User: How can a small helical binder fit a surface where greasy side chains sit among many lysines and arginines? It has to cover the nonpolar parts without stranding the charges. The target is a ComF family protein from Chitinophagaceae, possibly a single domain of it.

Target sequence: MTKILSETFHNLMHLFFPHVCEGCGTDILDNDALLCAICHTKLPETNFIEKENNLVEQKFYGQLKVDAAGAAFYFTKEGMLQHLIKQLKYHNNKQIGFYLGRQLGNFLAQTNRFNDVDVIIPLPLNPRKEKKRGYNQAAVIAEGVNSIWQKPVNTKAVERKIFTETQTHKDRINRWQSMRNVFEVTNADELSGKNILLIDDIITTGATLEACGEKILCVPNTKLFIATVAFTI

Starting minibinder: SIEALARALKRAVEVVQREGTDDSYRRASDAYDRLYNALREQRIEMLGEEMVEEDEEETYMAVFLLMLRLVDNV

The two are predicted to dock like this:
């Protein structure tokens, strides 16, 4: 049964689904490349990973104790990062997540600011969305980082509760007040005494990363680092 | 401003906790809607409408965590 997806089948799929650059749509690229050389060089780097007091770190000042934080690329509406992240999140293009993760891993490996990290935790996705999408995009990014930087990934020690829509005024306010614990550390022994890197695809306000990071820091003797692929300006 | 709307919601929720009347819940829900819509518009400006529509939960999370910051910050 699994042999039905042989090399012959893959070659036939290629004829109907040609390999193109995810940035510009050219078919002039290496067989296994996600982006052509031109689009790869156009990725809008922030340089935040290597720099102290960057704009990502500033989002957490006074709110969350973060030893270092950063993001790899600027995100702009209608820009290349928006397209790539939409493909990753909504169009089953898991390979984009791995590619972006490798780029983030390169930046993390080239600085000493994150050297003390012991374990990577991808930000947990809503379980209903993960089931529908088939993966957690932050976990795919973390796999890409691990392929370059070799820090282990833990996808199980922190969980996210199911978020459900509410319609009544009373239910809305009561449920909303109980959302303090949307993230839960389910295996503190795996985190205790460790320096944890929390990874996500994009940072906007930082609110979700703060909520998760706060729960991680409740575990004794932990330090928190944060990195994302994209940063909004 | 977003901060002013968050403080208004915080005050309205405190009234719910103290009074628990249908009217107190309605006023808190109205304050929530104002903050939610303001944060949603900000997210649309940053991310584009499609990404915000596909991730409405993140807007809801942003409302909650902004108000929580006001509770925890004296």

Reply: All the structures and binding outcomes here are computational estimates, and none has been measured. The binder starts with helix 2 against target H169, R172 and I173, and helix 3 against target F75, K86 and Y90. Helix 4 meets target R160, W176 and M179. This design is the current lead until a variant beats it.

User: Does M46Y with E57W and M67V improve binding to the target?

Reply: No, predicted binding gets worse. On helix 4, E57 trades a hydrogen bond to target N126 and a salt bridge to target R160 for tryptophan packing around target F163 and F183. Y46 remains peripheral, and V67 still meets target W176. The extra packing may not repay the lost polar contacts.

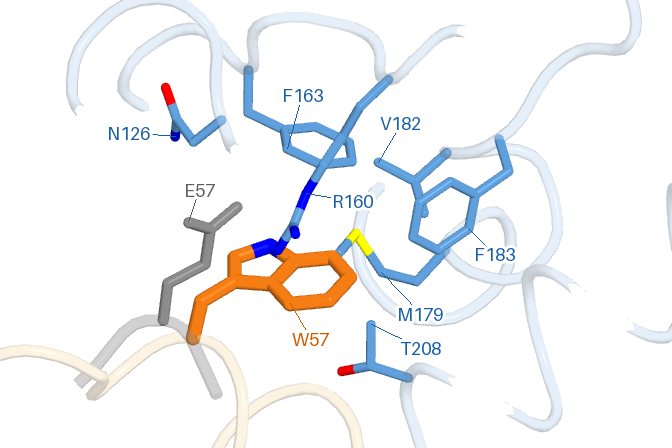
E57W near target N126, R160, F163 and F183, with the old side chain gray, the new one orange and target residues blue. These views use one predicted model apiece and draw its polar contacts as dashes; the text goes by what most predictions agree on, which may be fewer bonds.

User: Is the Y25W, L47P, E57L variant expected to keep, gain or lose binding?

Reply: It is likely to lose a great deal. No reliable bound arrangement emerges, so its contacts are unknown. In the lead, Y25 rests on target H169, K170 and I173, and L47 on target F75 and T204. Proline could distort helix 2, and L57 cannot form a salt bridge.

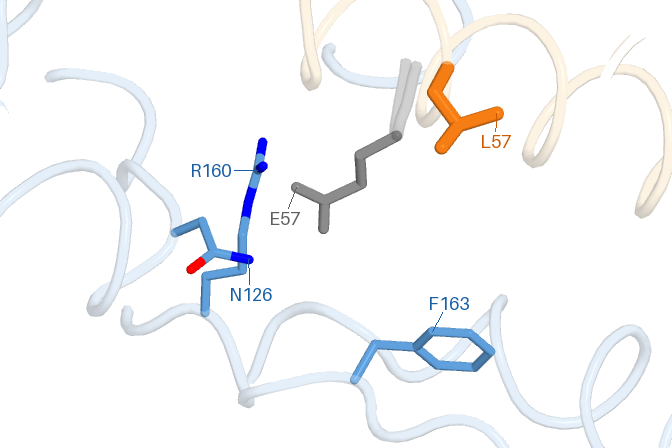
E57L with target N126, R160 and F163.

User: Do L9E, M51L and L65F make it bind better?

Reply: No, modelled binding stays about the same, so the lead is unchanged. Position 9 on helix 1 lets go of target W176, while F65 keeps target A211 and swaps A207 for R180 and E210. L51 preserves methionine's contacts with target F75, K86 and Y90, suggesting that a similar nonpolar side chain fits there.

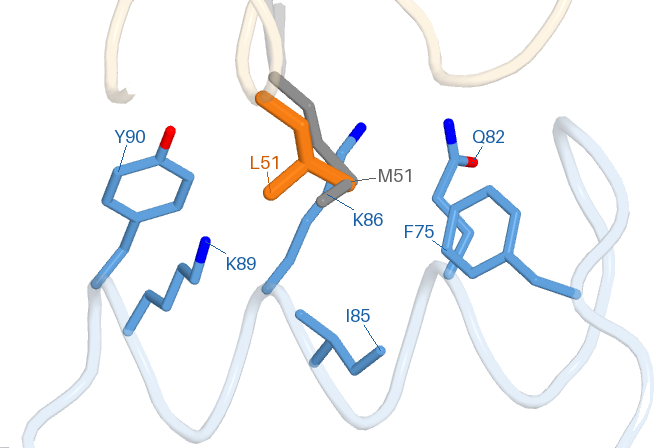
M51L beside target F75, K86 and Y90.

User: Judge the Y32R, D55E, E57D variant: does binding drop?

Reply: No, it holds steady in the prediction, and the lead stays. R32 keeps target W176 but loses R172. The loop acid at 55 switches its salt bridge from target K129 to K89, and D57 pairs with target R160 and R175. This basic surface seems to offer acids alternative partners.

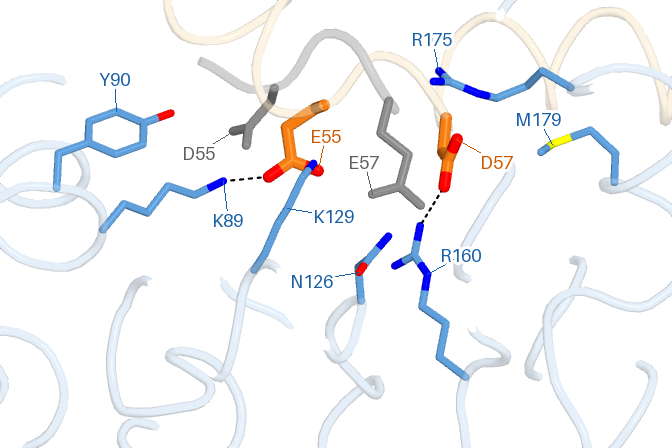
E57D and D55E among target K89, K129, R160 and R175.

User: Does combining M51Q, D55A and D72S improve binding?

Reply: No, it weakens computed binding. Q51 hydrogen-bonds to target K89 but stops packing against F75 and K86. A55 loses the salt bridge to target K129, although binder E54 takes it over, and S72 only grazes target R180. Lost nonpolar packing at 51 is a plausible cost.

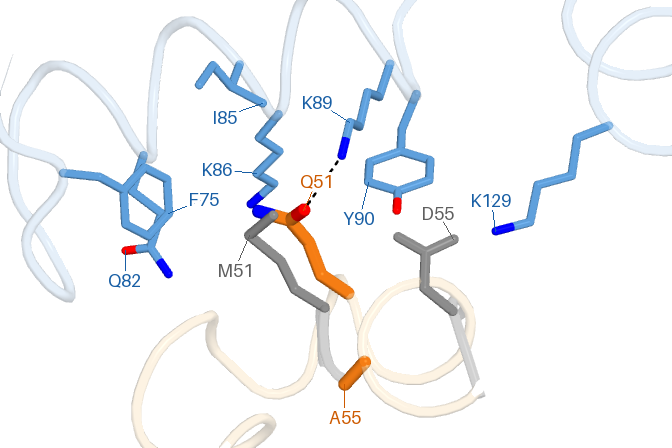
M51Q and D55A with target F75, K86, K89 and K129.

User: Should M61F, V63L and F64D together keep, gain or lose binding?

Reply: They are predicted to gain binding, and this variant becomes the current lead. F61 retains target M179 and V182 and adds R160 and F183. D64 gives up target R180 but still lies against W176 and M179, now with a hydrogen bond to W176, which binder L63 only brushes. The ring at 61 may fill its patch better, and an acid may suit the basic surroundings of 64. The binder also shifts, however, and no substitution can be credited alone.

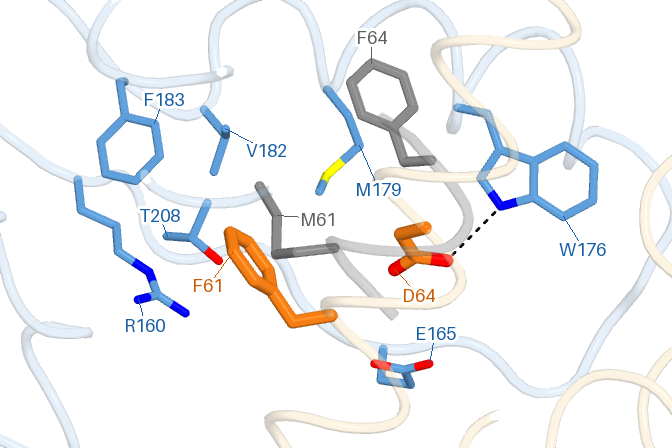
M61F and F64D against target R160, W176, M179 and F183.

User: Do L47Y, M67K and L68Q make this lead bind better?

Reply: No, it is predicted to bind far worse. The binder repositions, with Y47 adding target T232 and K67 staying on target W176. Q68 hydrogen-bonds to target R180 but loses leucine's contacts with target W176, Q177 and M179. Less nonpolar cover and a positive charge near a basic helix could both hurt.

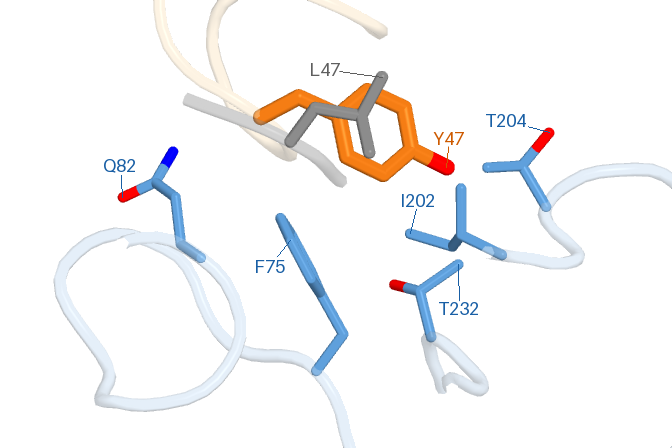
L47Y beside target F75, T204 and T232.

User: Judge E57L with F61Y and V71A: does binding drop?

Reply: Yes, predicted binding drops sharply. Position 57, previously just skimming target N126, now packs against target R160, V182 and F183. Y61 leaves target R160 and hydrogen-bonds to the backbone of target M179 as the binder moves, while A71 loses target W176. L57 and Y61 may be competing for one patch.

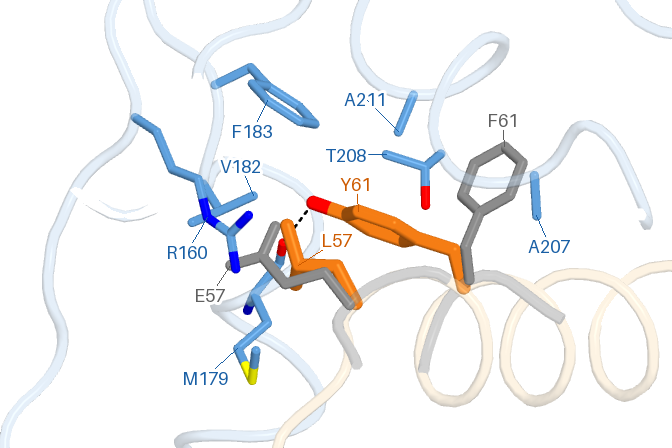
F61Y and E57L near target R160, M179 and F183, with the old binder laid onto the new pose.

User: Does the I44S, F61Q, L65E variant improve binding?

Reply: No, modelled binding is worse. Position 44 stays marginal. Q61 replaces the ring's packing with a hydrogen bond to target R160. E65 leaves target A207 and A211 and pairs with that same arginine, while binder E58 loses its bridge to it. The variant appears to sacrifice packing merely to relocate a charge pair.

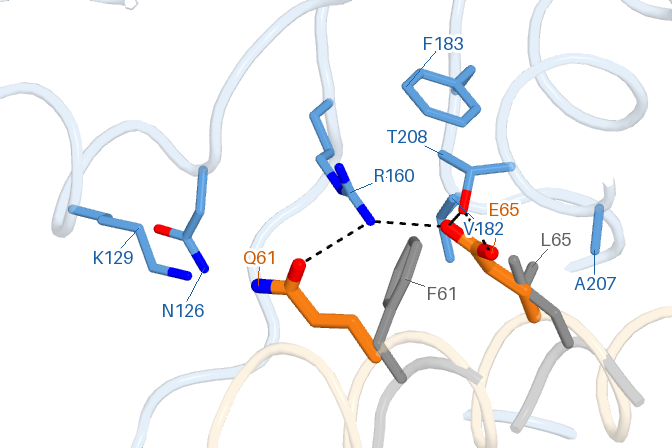
L65E and F61Q with target R160, V182 and T208.

User: Would you expect L47I, D64S and V71A to keep, gain or lose binding?

Reply: They are expected to lose binding. I47 holds target F75 but not T204, S64 lacks aspartate's hydrogen bond to target W176, and A71 no longer reaches that tryptophan. Binder L9 leaves it too, so a looser hold on this ring may contribute.

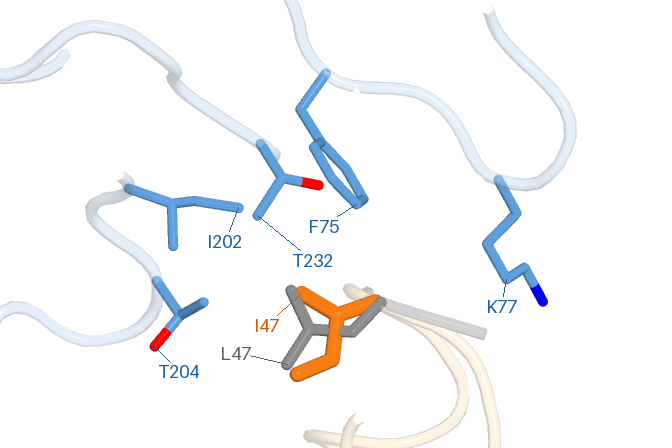
L47I near target F75 and T204.

User: Do E57T, M67Y and L68W give better binding?

Reply: No, computed binding is much worse. T57 meets target F163, and Y67 stays against target W176. W68 keeps target M179 and R180 but loses W176 and Q177, and binder D64 also stops packing against target W176. The larger rings perhaps fit poorly on this face of helix 4.

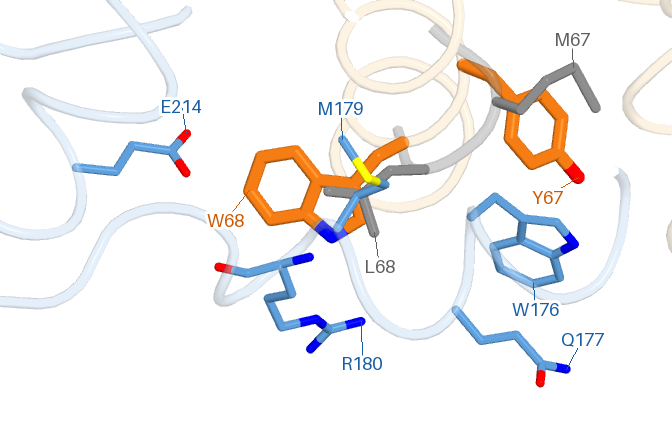
L68W and M67Y alongside target W176, Q177, M179 and R180.

User: Judge the M51S, D64Y, D72W variant: does binding fall?

Reply: Yes, it falls in the prediction, and the binder settles differently. S51 trades target F75 and K86 for Y90. Y64 gains packing against target R175 but loses the hydrogen bond to W176, and W72 replaces a salt bridge to target R180 with packing. Removing two acids beside these arginines may be costly.

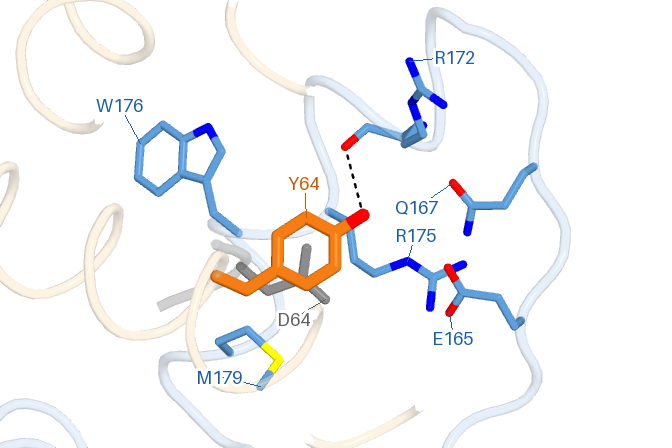
D64Y with target R175, W176 and M179.

User: Does M51K with D64L and L68F improve binding?

Reply: No, predicted binding worsens. Although the binder shifts, L64 still contacts target W176 and M179, and F68 keeps leucine's partners. K51 loses target F75 and hardly reaches K86. Lysine seems poorly suited to that aromatic and basic patch, though losing the charge at 64 could matter too.

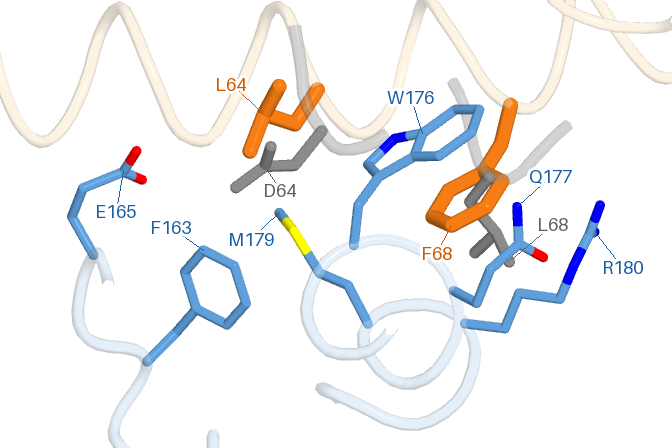
L68F and D64L near target W176, M179 and R180.

User: Is the Q17R, L65F, R69Y variant likely to keep, gain or lose binding?

Reply: A loss is predicted. On helix 1, R17 lacks glutamine's hydrogen bond to the backbone of target K170. F65 exchanges target A211 for E210, and Y69 rests against target Q63 without the salt bridge to target E210. Since L65F also appears in a neutral variant, suspicion leans toward the lost polar contacts.

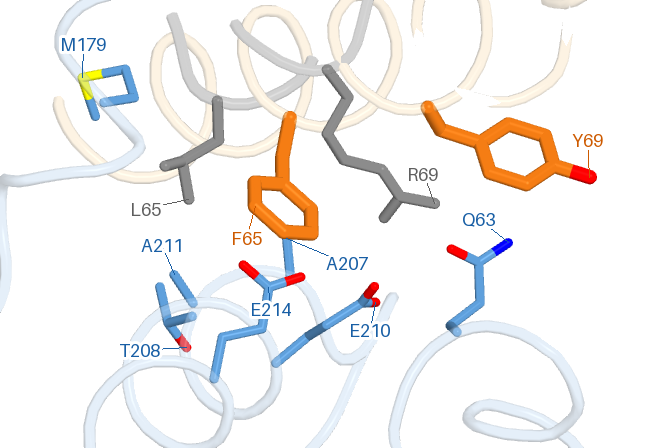
L65F and R69Y among target Q63, A207, E210 and A211.

User: Do Q17E, D23E and Y60Q make it bind better?

Reply: Yes, predicted binding goes up, making this the current lead. E17 loses the hydrogen bond to target K170, Q60 loses tyrosine's packing against target E165, and position 23 has no stable contact before or after. Elsewhere, binder Y25 and A28 regain target I173 while binder V13 leaves it. These contacts do not clearly explain the gain, though added negative charge may complement the basic site.

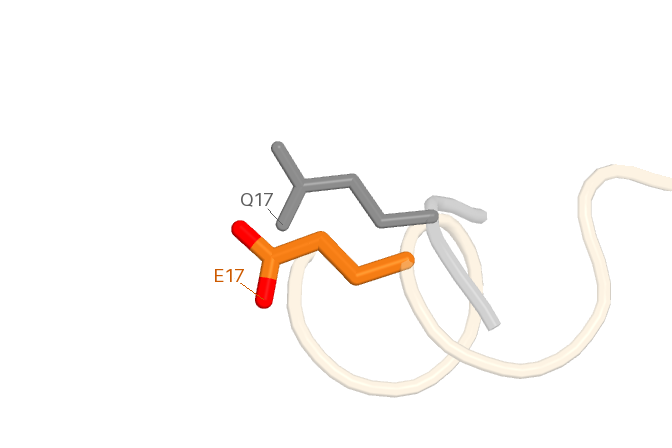
Q17E with the old binder laid onto the new pose and no target residue close enough to draw.

User: Judge L9M with A28M and M51W: does binding drop?

Reply: Yes, modelled binding drops steeply. M9 keeps target W176, M28 reaches it in addition to I173, and W51 adds target Q82 and I85. Meanwhile binder V13 loses target W176, binder Y25 loses target I173, and binder E45 loses its salt bridge to target K77. The added bulk may displace useful neighbours.

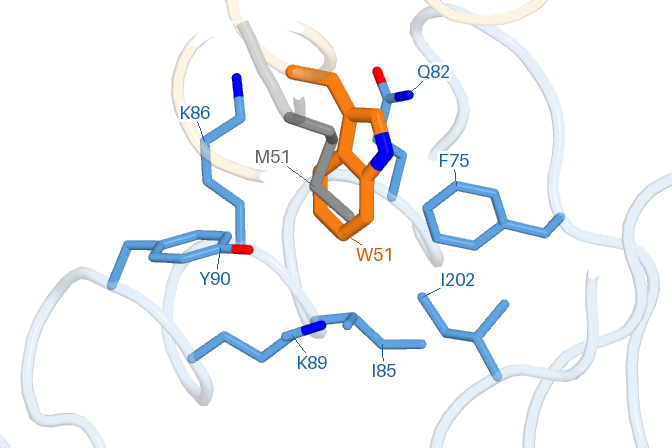
M51W against target F75, Q82, I85 and K86.

User: Which design comes out best, and what does this target want?

Reply: The best carries M61F, V63L and F64D together with Q17E, D23E and Y60Q, and its predicted binding is far better than the starting design's.

Final sequence: SIEALARALKRAVEVVEREGTDESYRRASDAYDRLYNALREQRIEMLGEEMVEEDEEETQFALDLLMLRLVDNV

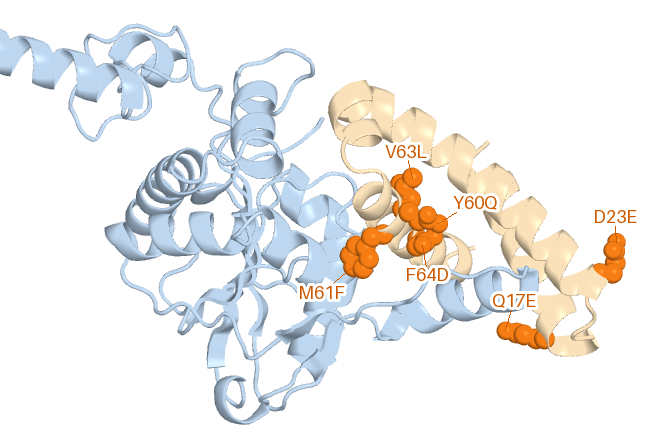
The final complex, with the target pale blue, the binder pale orange and side chains that differ from the start as orange spheres.

The predictions favor a helix 4 that mixes nonpolar packing with well-placed charges. Phenylalanine at 61 lies against target R160, M179, V182 and F183, with binder L65 alongside. Binder M67, L68 and V71 gather around target W176, helped by L9 and V13 from helix 1. Aspartate is favored at 64, where it finally pairs with target R175. Binder E58, R69 and D72 form salt bridges with target R160, E210 and R180, respectively.

Elsewhere, they favor medium-sized nonpolar side chains at binder 47 and 51 against target F75, with binder acids at 33, 45, 50 and 55 facing basic residues. Binder Y25, A28 and S29 hold helix 2 against the target stretch from H169 to I173. An acid at binder 57 also looks worth keeping: every variant without one fares worse, although it has no steady contact in the final model.

The predictions argue against proline at 47, polar or very bulky residues at 51, polar groups at 61, and replacing binder L68 or trimming V71. Because the substitutions come in groups, each preference is an inference. Overall, the predictions favor snug packing bordered by acids over larger side chains that simply touch more of the target.